# Substitutions in a nanobody designed against a Methanoculleus PBS lyase

The target was a PBS lyase from an unclassified Methanoculleus, possibly a single domain of the protein. The site was a largely helical surface mixing charged and hydrophobic side chains. All structures and outcomes described here were computed, and no affinity was measured.

Target sequence: MFIAALDHDEAPYRWGAAEALGRMRDERAVEPLIKRLHDDDWRVRLKAAWSLGQIGDPRALPHLRRLMKDRSEAVADMAGEAVRGIQTRMLRKRKED

Starting nanobody sequence: QVQLQESGGGSVQAGGSLTLSCAASGYTDYLFAMGWFRQAPGKENEGVAAISSYTGKTTYADSVKGRFTISRDNAKDTVYLRMNSLKPEDTAIYYCASLMLAILSREFYRYWGQGTQVTVSS

The predicted pose of the binder on its target:
């Protein structure tokens, strides 16, 4: 349901879906959310980056690093926070194993 | 869910100092930013300071720059607001808030505490 809404014509539906998928932390959303990092709308890009950070899958890291150069300062900052969040949780998970 | 508990408020004379604390509990590993907002009687709620959990980036309102310092103890999921050179106009209820990003905008607001009173007398 929310994965399909990532392709909605109107940006508020796309950014709402992106946020919801991040709250669910469903790993199936990773690749659809990576696609939304190139969305025309800055809020969609920001919410996708936040959500990828919440999910924590390392597949997102190269894409989030590129997003750190985004023309929106808020999006670039979110990408940096998500990169560091994913890296930190990878180290924590390693220690628990 | 995340729960936020403020502490450290009180009364102090102008020129004095206070440190506020905000302890977070719940799903705290996923908190990307925390900050402080304040509301004086009859005034609009305003952002004071915010800090990013992983990068440590800070943001301050112009009215508090140089006087207030926000910091975070990641081991305790606790954020502090050290307030120096306090003025009567700093009198307000201070709310700890969880944010998606360290920006002083209510748009990125997720959760907030019940508030703690700071009173600065002449």
């Amino acid at each position: 349901m929310f994965i399909a809404a990532l392709d909605h014509d109107e940006a508020p539906y796309r950014w709402g879906a992106a946020e919801a998928l991040g709250r669910m932390r469903d790993e199936r959303a990773v690749e659809p959310l990576i696609k939304r990092l190139h969305d025309d709308d800055w809020r969609v890009r920001l919410k996708a980056a936040w959500s990828l950070g919440q999910i924590g899958d390392p597949r997102a890291l190269p894409h989030l690093r590129r997003l750190m150069k985004d023309r929106s300062e808020a999006v670039a900052d979110m990408a940096g926070e998500a990169v560091r969040g994913i890296q930190t949780r990878m180290l924590r998970k390693r220690k628990e194993d | 869910q995340v729960q936020l508990q403020e502490s450290g408020g009180g009364s102090v004379q102008a020129g004095g100092s206070l440190t506020l604390s905000c302890a977070a509990s719940g799903y705290t590993d996923y908190l990307f930013a925390m900050g402080w907002f304040r509301q004086a009687p009859g005034k609009e709620n305003e952002g004071v300071a915010a800090i990013s959990s992983y990068t440590g980036k800070t943001t301050y309102a112009d009215s508090v720059k140089g006087r207030f310092t926000i910091s975070r103890d990641n081991a305790k999921d606790t954020v502090y607001l050290r307030m120096n050179s306090l003025k009567p106009e700093d009198t307000a209820i201070y709310y700890c808030a969880s944010l998606m990003l360290a920006i002083l905008s209510r748009e990125f607001y997720r959760y907030w505490g019940q508030g703690t009173q700071v009173t600065v007398s002449s």

Both chains are numbered sequentially. Initially, the nanobody's CDR1 lay against target Arg25, Trp50 and Gln54, CDR2 gathered around Glu81, and CDR3 reached from Glu19 and Trp42 to Met78. Each mutant was made from, and compared with, the best design so far, called the working design.

## 1. S53I

S53I in CDR2 gave a predicted gain and was kept. Both serine and isoleucine hydrogen-bonded to target Glu81 through the backbone, while binder Leu101 shifted its packing from target Asp77 to Leu46. The new side chain made no contact of its own, so any benefit may have come through loop shape.

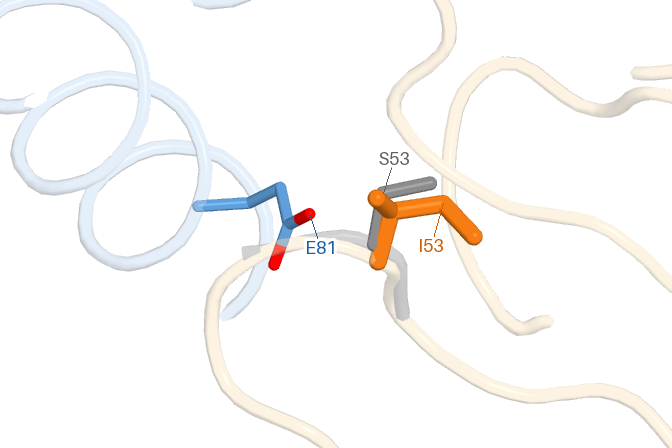
S53I beside target Glu81, with the old side chain gray, the new one orange and target residues blue. The close-ups each come from a single predicted structure, whose polar contacts are dashed; the text goes by what most predictions agree on, which may be fewer bonds.

## 2. Y27R and I53Y

With Y27R in CDR1 and I53Y in CDR2, predicted binding was weaker, and neither was kept. Arg27 only grazed target Arg23, a like charge, where tyrosine had made no steady contact. Tyr53 lost the backbone hydrogen bond to target Glu81, and binder Asp29 switched its salt bridge from target Arg92 to Arg25. Either substitution could have been responsible.

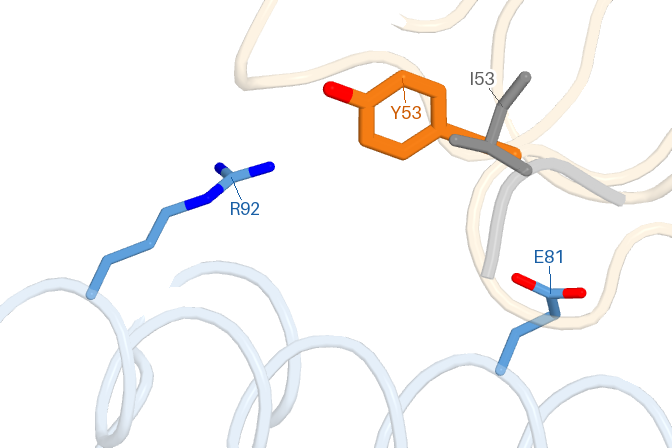
I53Y with target Glu81 and Arg92.

## 3. F32H and Y54H

Combining F32H in CDR1 with Y54H in CDR2 caused a large predicted loss, and both were discarded. No reliable binding arrangement emerged. Phe32 had packed against target Trp50, Gly53, Met78, Glu81 and Ala82, and Tyr54 against Glu81, Arg84, Gly85 and Thr88. Smaller, more polar histidines may have covered these surfaces poorly.

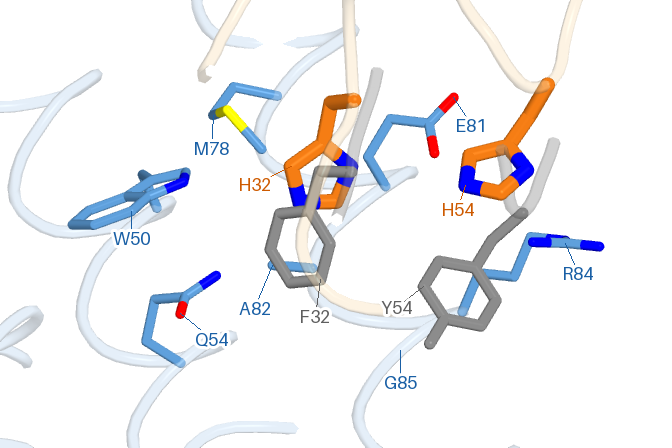
F32H and Y54H with target Trp50, Met78, Glu81 and Arg84.

## 4. S52G and L101V

S52G in CDR2 and L101V in CDR3 were together predicted to be advantageous, and both entered the working design. Gly52, like serine, only brushed target Glu81. Val101 retained target Met78 but exchanged Leu46 and Ala74 for Asp77, while CDR1 gained hydrogen bonds to target Arg23, Arg25 and Arg89. Smaller side chains may have let the loops settle better, although their contributions were not separated.

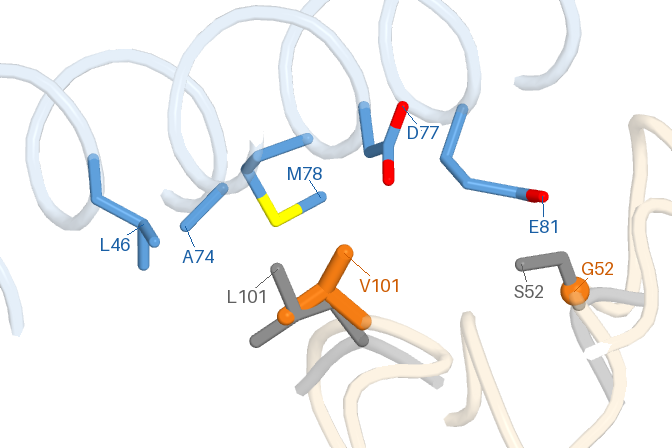
S52G and L101V with target Leu46, Ala74, Asp77, Met78 and Glu81.

## 5. D29Q and Y54W

The mutant carrying D29Q in CDR1 and Y54W in CDR2 ranked about level and was not adopted. Neutral Gln29 gave up the salt bridge to target Arg92 and the backbone hydrogen bond to Arg89. Trp54 preserved tyrosine's contacts and added packing against target Glu81, suggesting room for a larger ring.

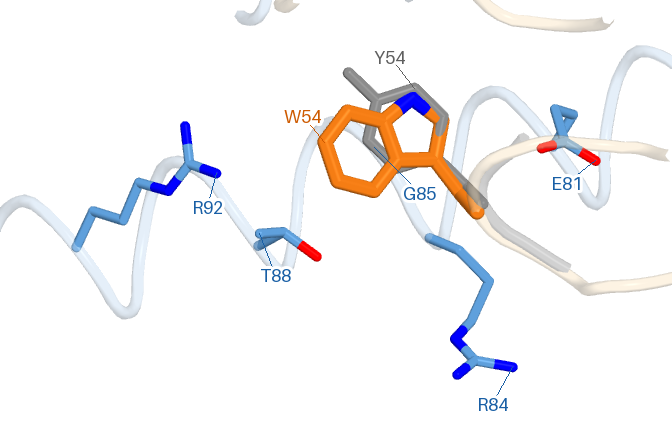
Y54W with target Glu81, Arg84, Gly85, Thr88 and Arg92.

## 6. Y30I

Y30I in CDR1 was predicted to be tolerated, but without a gain it was not kept. Isoleucine lost tyrosine's packing on target Arg25 and its hydrogen bond to the Arg23 backbone. Its own backbone still bonded to target Gln54, suggesting that the ring contributed little.

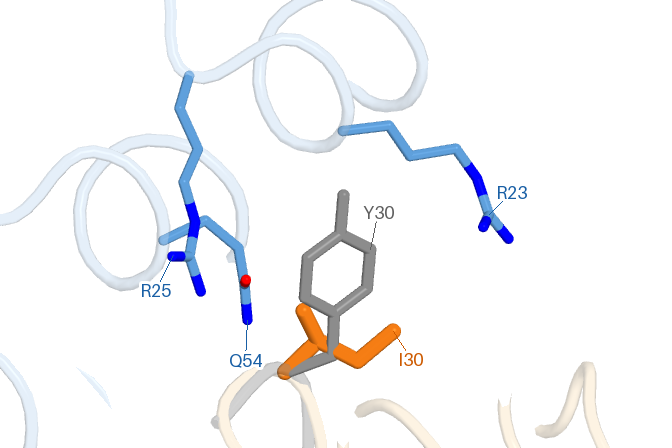
Y30I with target Arg23, Arg25 and Gln54.

## 7. D29W and L99I

Predicted binding was much weaker with D29W in CDR1 and L99I in CDR3, so both were dropped. The complex could not be modelled with confidence. Asp29 had engaged target Arg89 and Arg92, and Leu99 had rested on target Trp50. Tryptophan's bulk or isoleucine's branching near the backbone could have disturbed the fit.

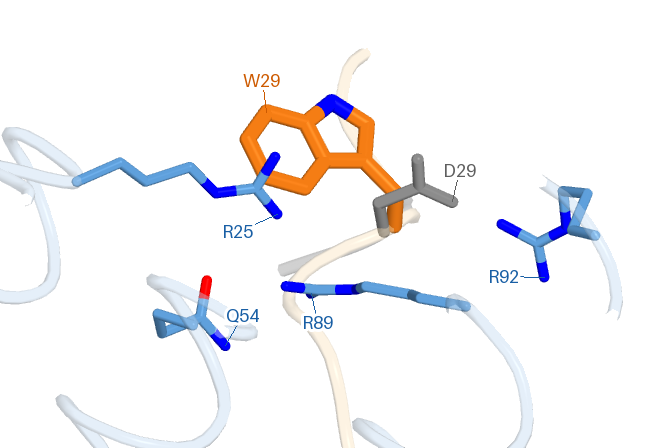
D29W, laid onto the working design's pose, with target Arg25, Gln54, Arg89 and Arg92.

## 8. T55S

T55S in CDR2 left predicted binding essentially unchanged, and threonine stayed. Serine kept both the backbone and side-chain hydrogen bonds to target Glu81 but no longer packed against it. The shared hydroxyl therefore appeared sufficient without threonine's methyl group.

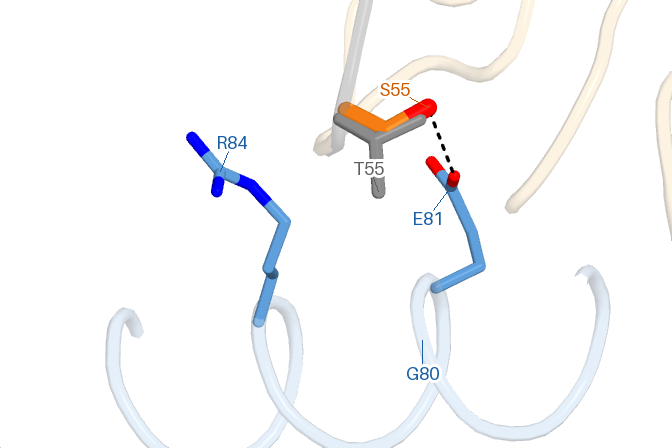
T55S with target Gly80, Glu81 and Arg84.

## 9. Y30F

Y30F in CDR1 ranked neither better nor worse and was set aside. Removing the hydroxyl removed the hydrogen bond to the target Arg23 backbone, which thus seemed dispensable. Phenylalanine packed against target Arg25, Gln54 and Arg89 and kept the backbone bond to Gln54.

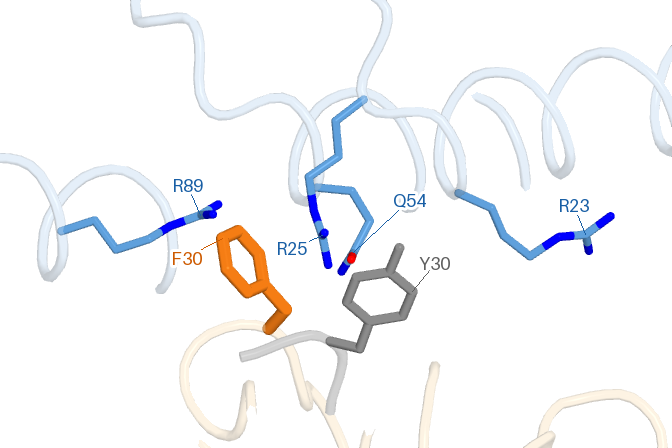
Y30F with target Arg23, Arg25, Gln54 and Arg89.

## 10. G52Q

G52Q in CDR2 was predicted to weaken binding, and glycine was retained. Glutamine packed against and hydrogen-bonded to target Glu81, which glycine had scarcely reached, but binder Tyr27 and Asp29 lost contacts with target Arg25 and Arg89. Similar CDR1 losses were harmless in mutant 8, so crowding near Glu81 was perhaps the cause.

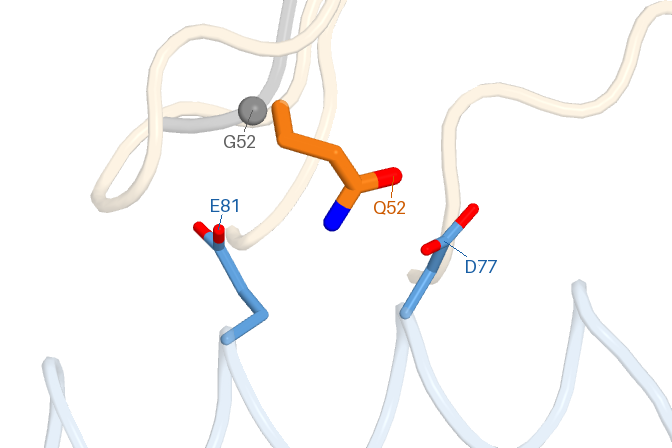
G52Q with target Asp77 and Glu81.

## 11. D29Q and T55S

Pairing D29Q in CDR1 with T55S in CDR2 produced no clear predicted change, and neither was carried forward. Ser55 again maintained the hydrogen bonds to target Glu81. Gln29 packed against target Arg89 in place of aspartate's polar contacts, further suggesting that the Arg92 salt bridge was unnecessary.

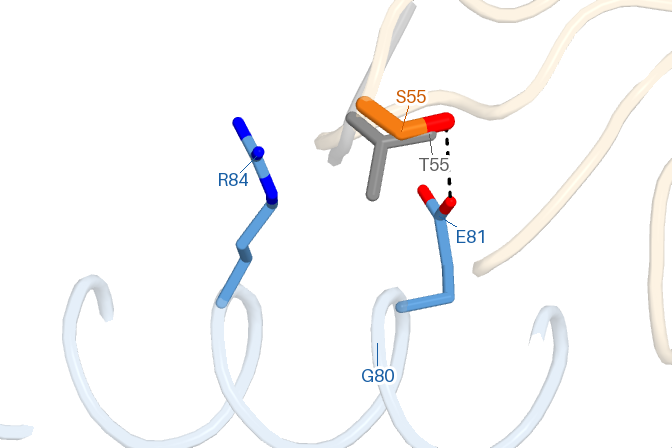
T55S with target Gly80, Glu81 and Arg84.

## 12. T58I and I103R

T58I in CDR2 with I103R in CDR3 ranked better, and this mutant became the working design. Neither residue at position 58 made steady target contact. Ile103 had touched only target Ala74, whereas Arg103 also packed against Asp77 and formed salt bridges with Glu73 and Asp77. Charge complementarity was the likeliest explanation, although I103R was not tested alone.

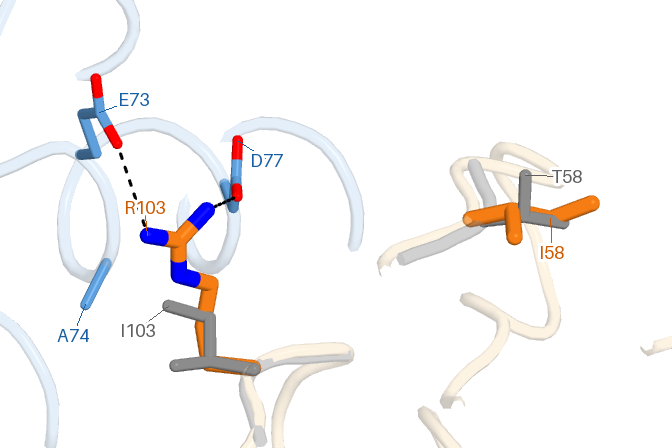
I103R and T58I with target Glu73, Ala74 and Asp77.

## 13. F32L and I53R

Together, F32L in CDR1 and I53R in CDR2 were predicted to be damaging and were rejected. Arg53 kept the backbone hydrogen bond to target Glu81 without forming a salt bridge. Leu32 retained target Trp50 but lost Gly53, Met78, Glu81 and Ala82. The missing ring plausibly mattered, though arginine may have contributed.

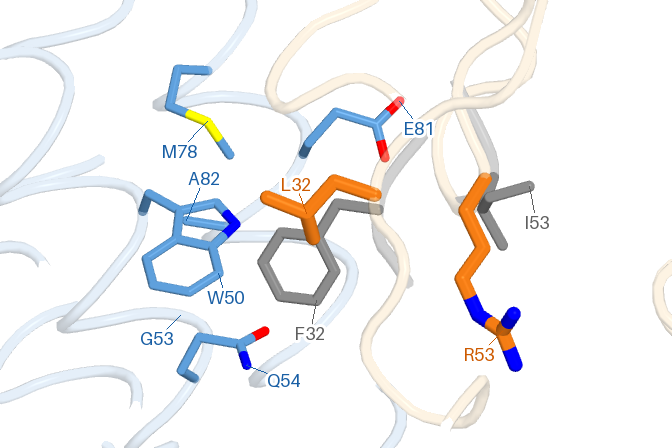
F32L and I53R with target Trp50, Gly53, Met78, Glu81 and Ala82.

## 14. L99K and V101A

The CDR3 substitutions L99K and V101A ranked far worse and were not kept. No dependable pose was obtained. Leu99 had packed on target Trp50, and Val101 on Asp77 and Met78. Placing a charge against tryptophan, shortening the side chain over methionine, or both may have undermined this hydrophobic contact area.

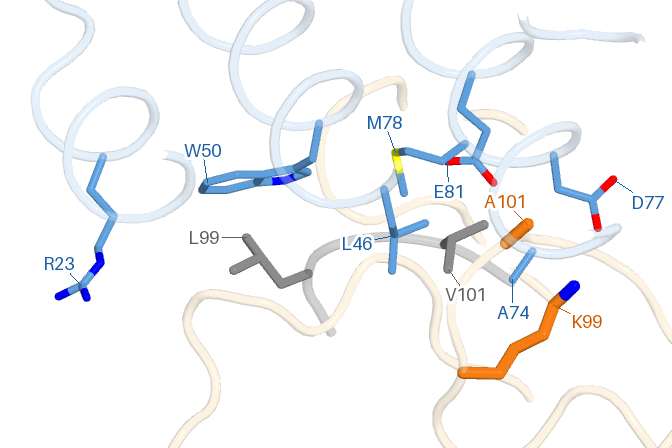
L99K and V101A with target Trp50, Asp77 and Met78.

## 15. I53L

I53L in CDR2 was predicted to be neutral, so isoleucine remained. The backbone hydrogen bond to target Glu81 persisted and no other contact changed, consistent with either aliphatic side chain suiting this position.

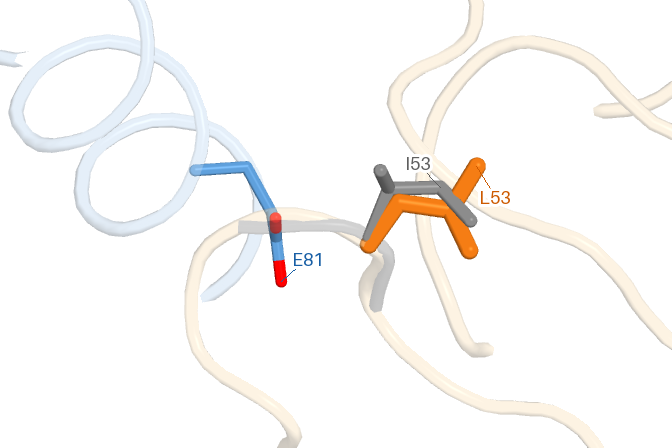
I53L beside target Glu81.

## 16. Y30I

Y30I in CDR1, now on the working design containing Arg103, again ranked about the same and was not adopted. Packing against target Arg25, Gln54 and Arg89 disappeared, while the backbone hydrogen bond to Gln54 survived. The ring once more appeared optional.

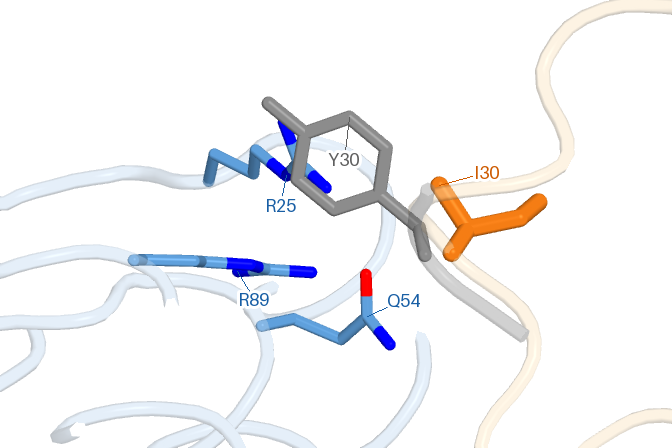
Y30I with target Arg25, Gln54 and Arg89.

## 17. G52K

G52K in CDR2 brought a large predicted loss and was discarded. Glycine had made only marginal contact with target Glu81, and the lysine mutant could not be placed reliably. Although lysine could in principle pair with glutamate, this result and G52Q suggested too little room for a long side chain.

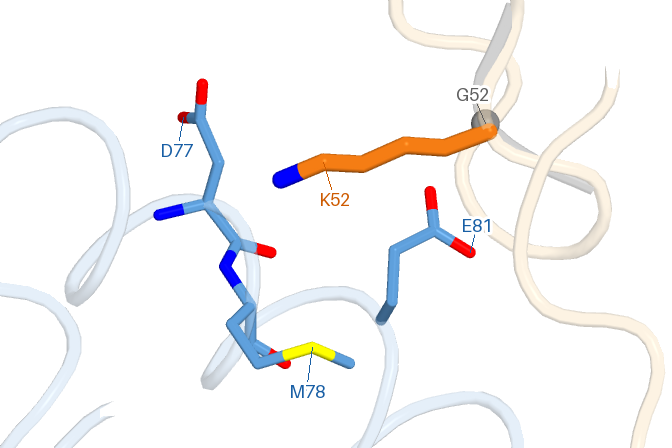
G52K, laid onto the working design's pose, with target Asp77, Met78 and Glu81.

## 18. Y30S and F32Y

Y30S and F32Y, both in CDR1, were predicted to be tolerated without improvement and were not retained. Ser30 kept only the backbone hydrogen bond to target Gln54. Tyr32 preserved phenylalanine's packing, extended it to target Gln54, and hydrogen-bonded to the Gly53 and Gln54 backbones. Gains and losses may have offset each other.

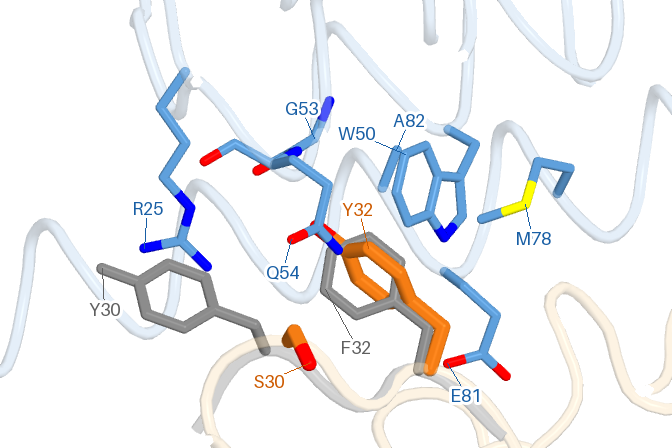
Y30S and F32Y with target Arg25, Trp50, Gly53 and Gln54.

## Final design and preferences of the target

Mutant 12 was the best design overall, carrying S52G, S53I, T58I, L101V and I103R. Its interface was modelled with confidence, and its predicted binding was far stronger than that of the starting nanobody.

Final nanobody sequence: QVQLQESGGGSVQAGGSLTLSCAASGYTDYLFAMGWFRQAPGKENEGVAAIGIYTGKITYADSVKGRFTISRDNAKDTVYLRMNSLKPEDTAIYYCASLMVARLSREFYRYWGQGTQVTVSS

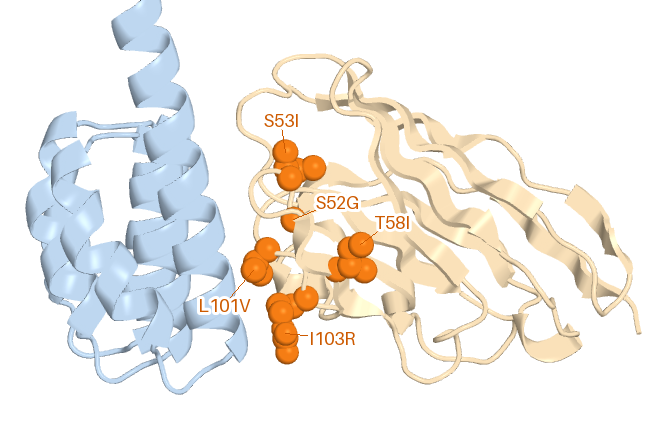
The final complex, with the target pale blue, the binder pale orange and side chains that differ from the start as orange spheres.

The predictions favored a hydrophobic center, with phenylalanine or tyrosine at binder position 32, Leu99 on target Trp50 and Val101 on target Met78. Around target Glu81, they favored glycine at binder position 52, isoleucine or leucine at 53, a large aromatic at 54 and a small hydroxyl-bearing residue at 55. Arginine at 103 suited the target's acidic Glu73 and Asp77. Binder Lys57, Met100, Glu107, Phe108 and Arg110 also contacted the target but were never varied.

Binder position 30 accepted varied side chains while keeping its backbone bond to target Gln54, and position 29 accepted glutamine. The clearest change to avoid was a long side chain at 52. Paired substitutions also argued, less directly, against histidine or leucine at 32, and against disturbing Leu99 or shrinking Val101.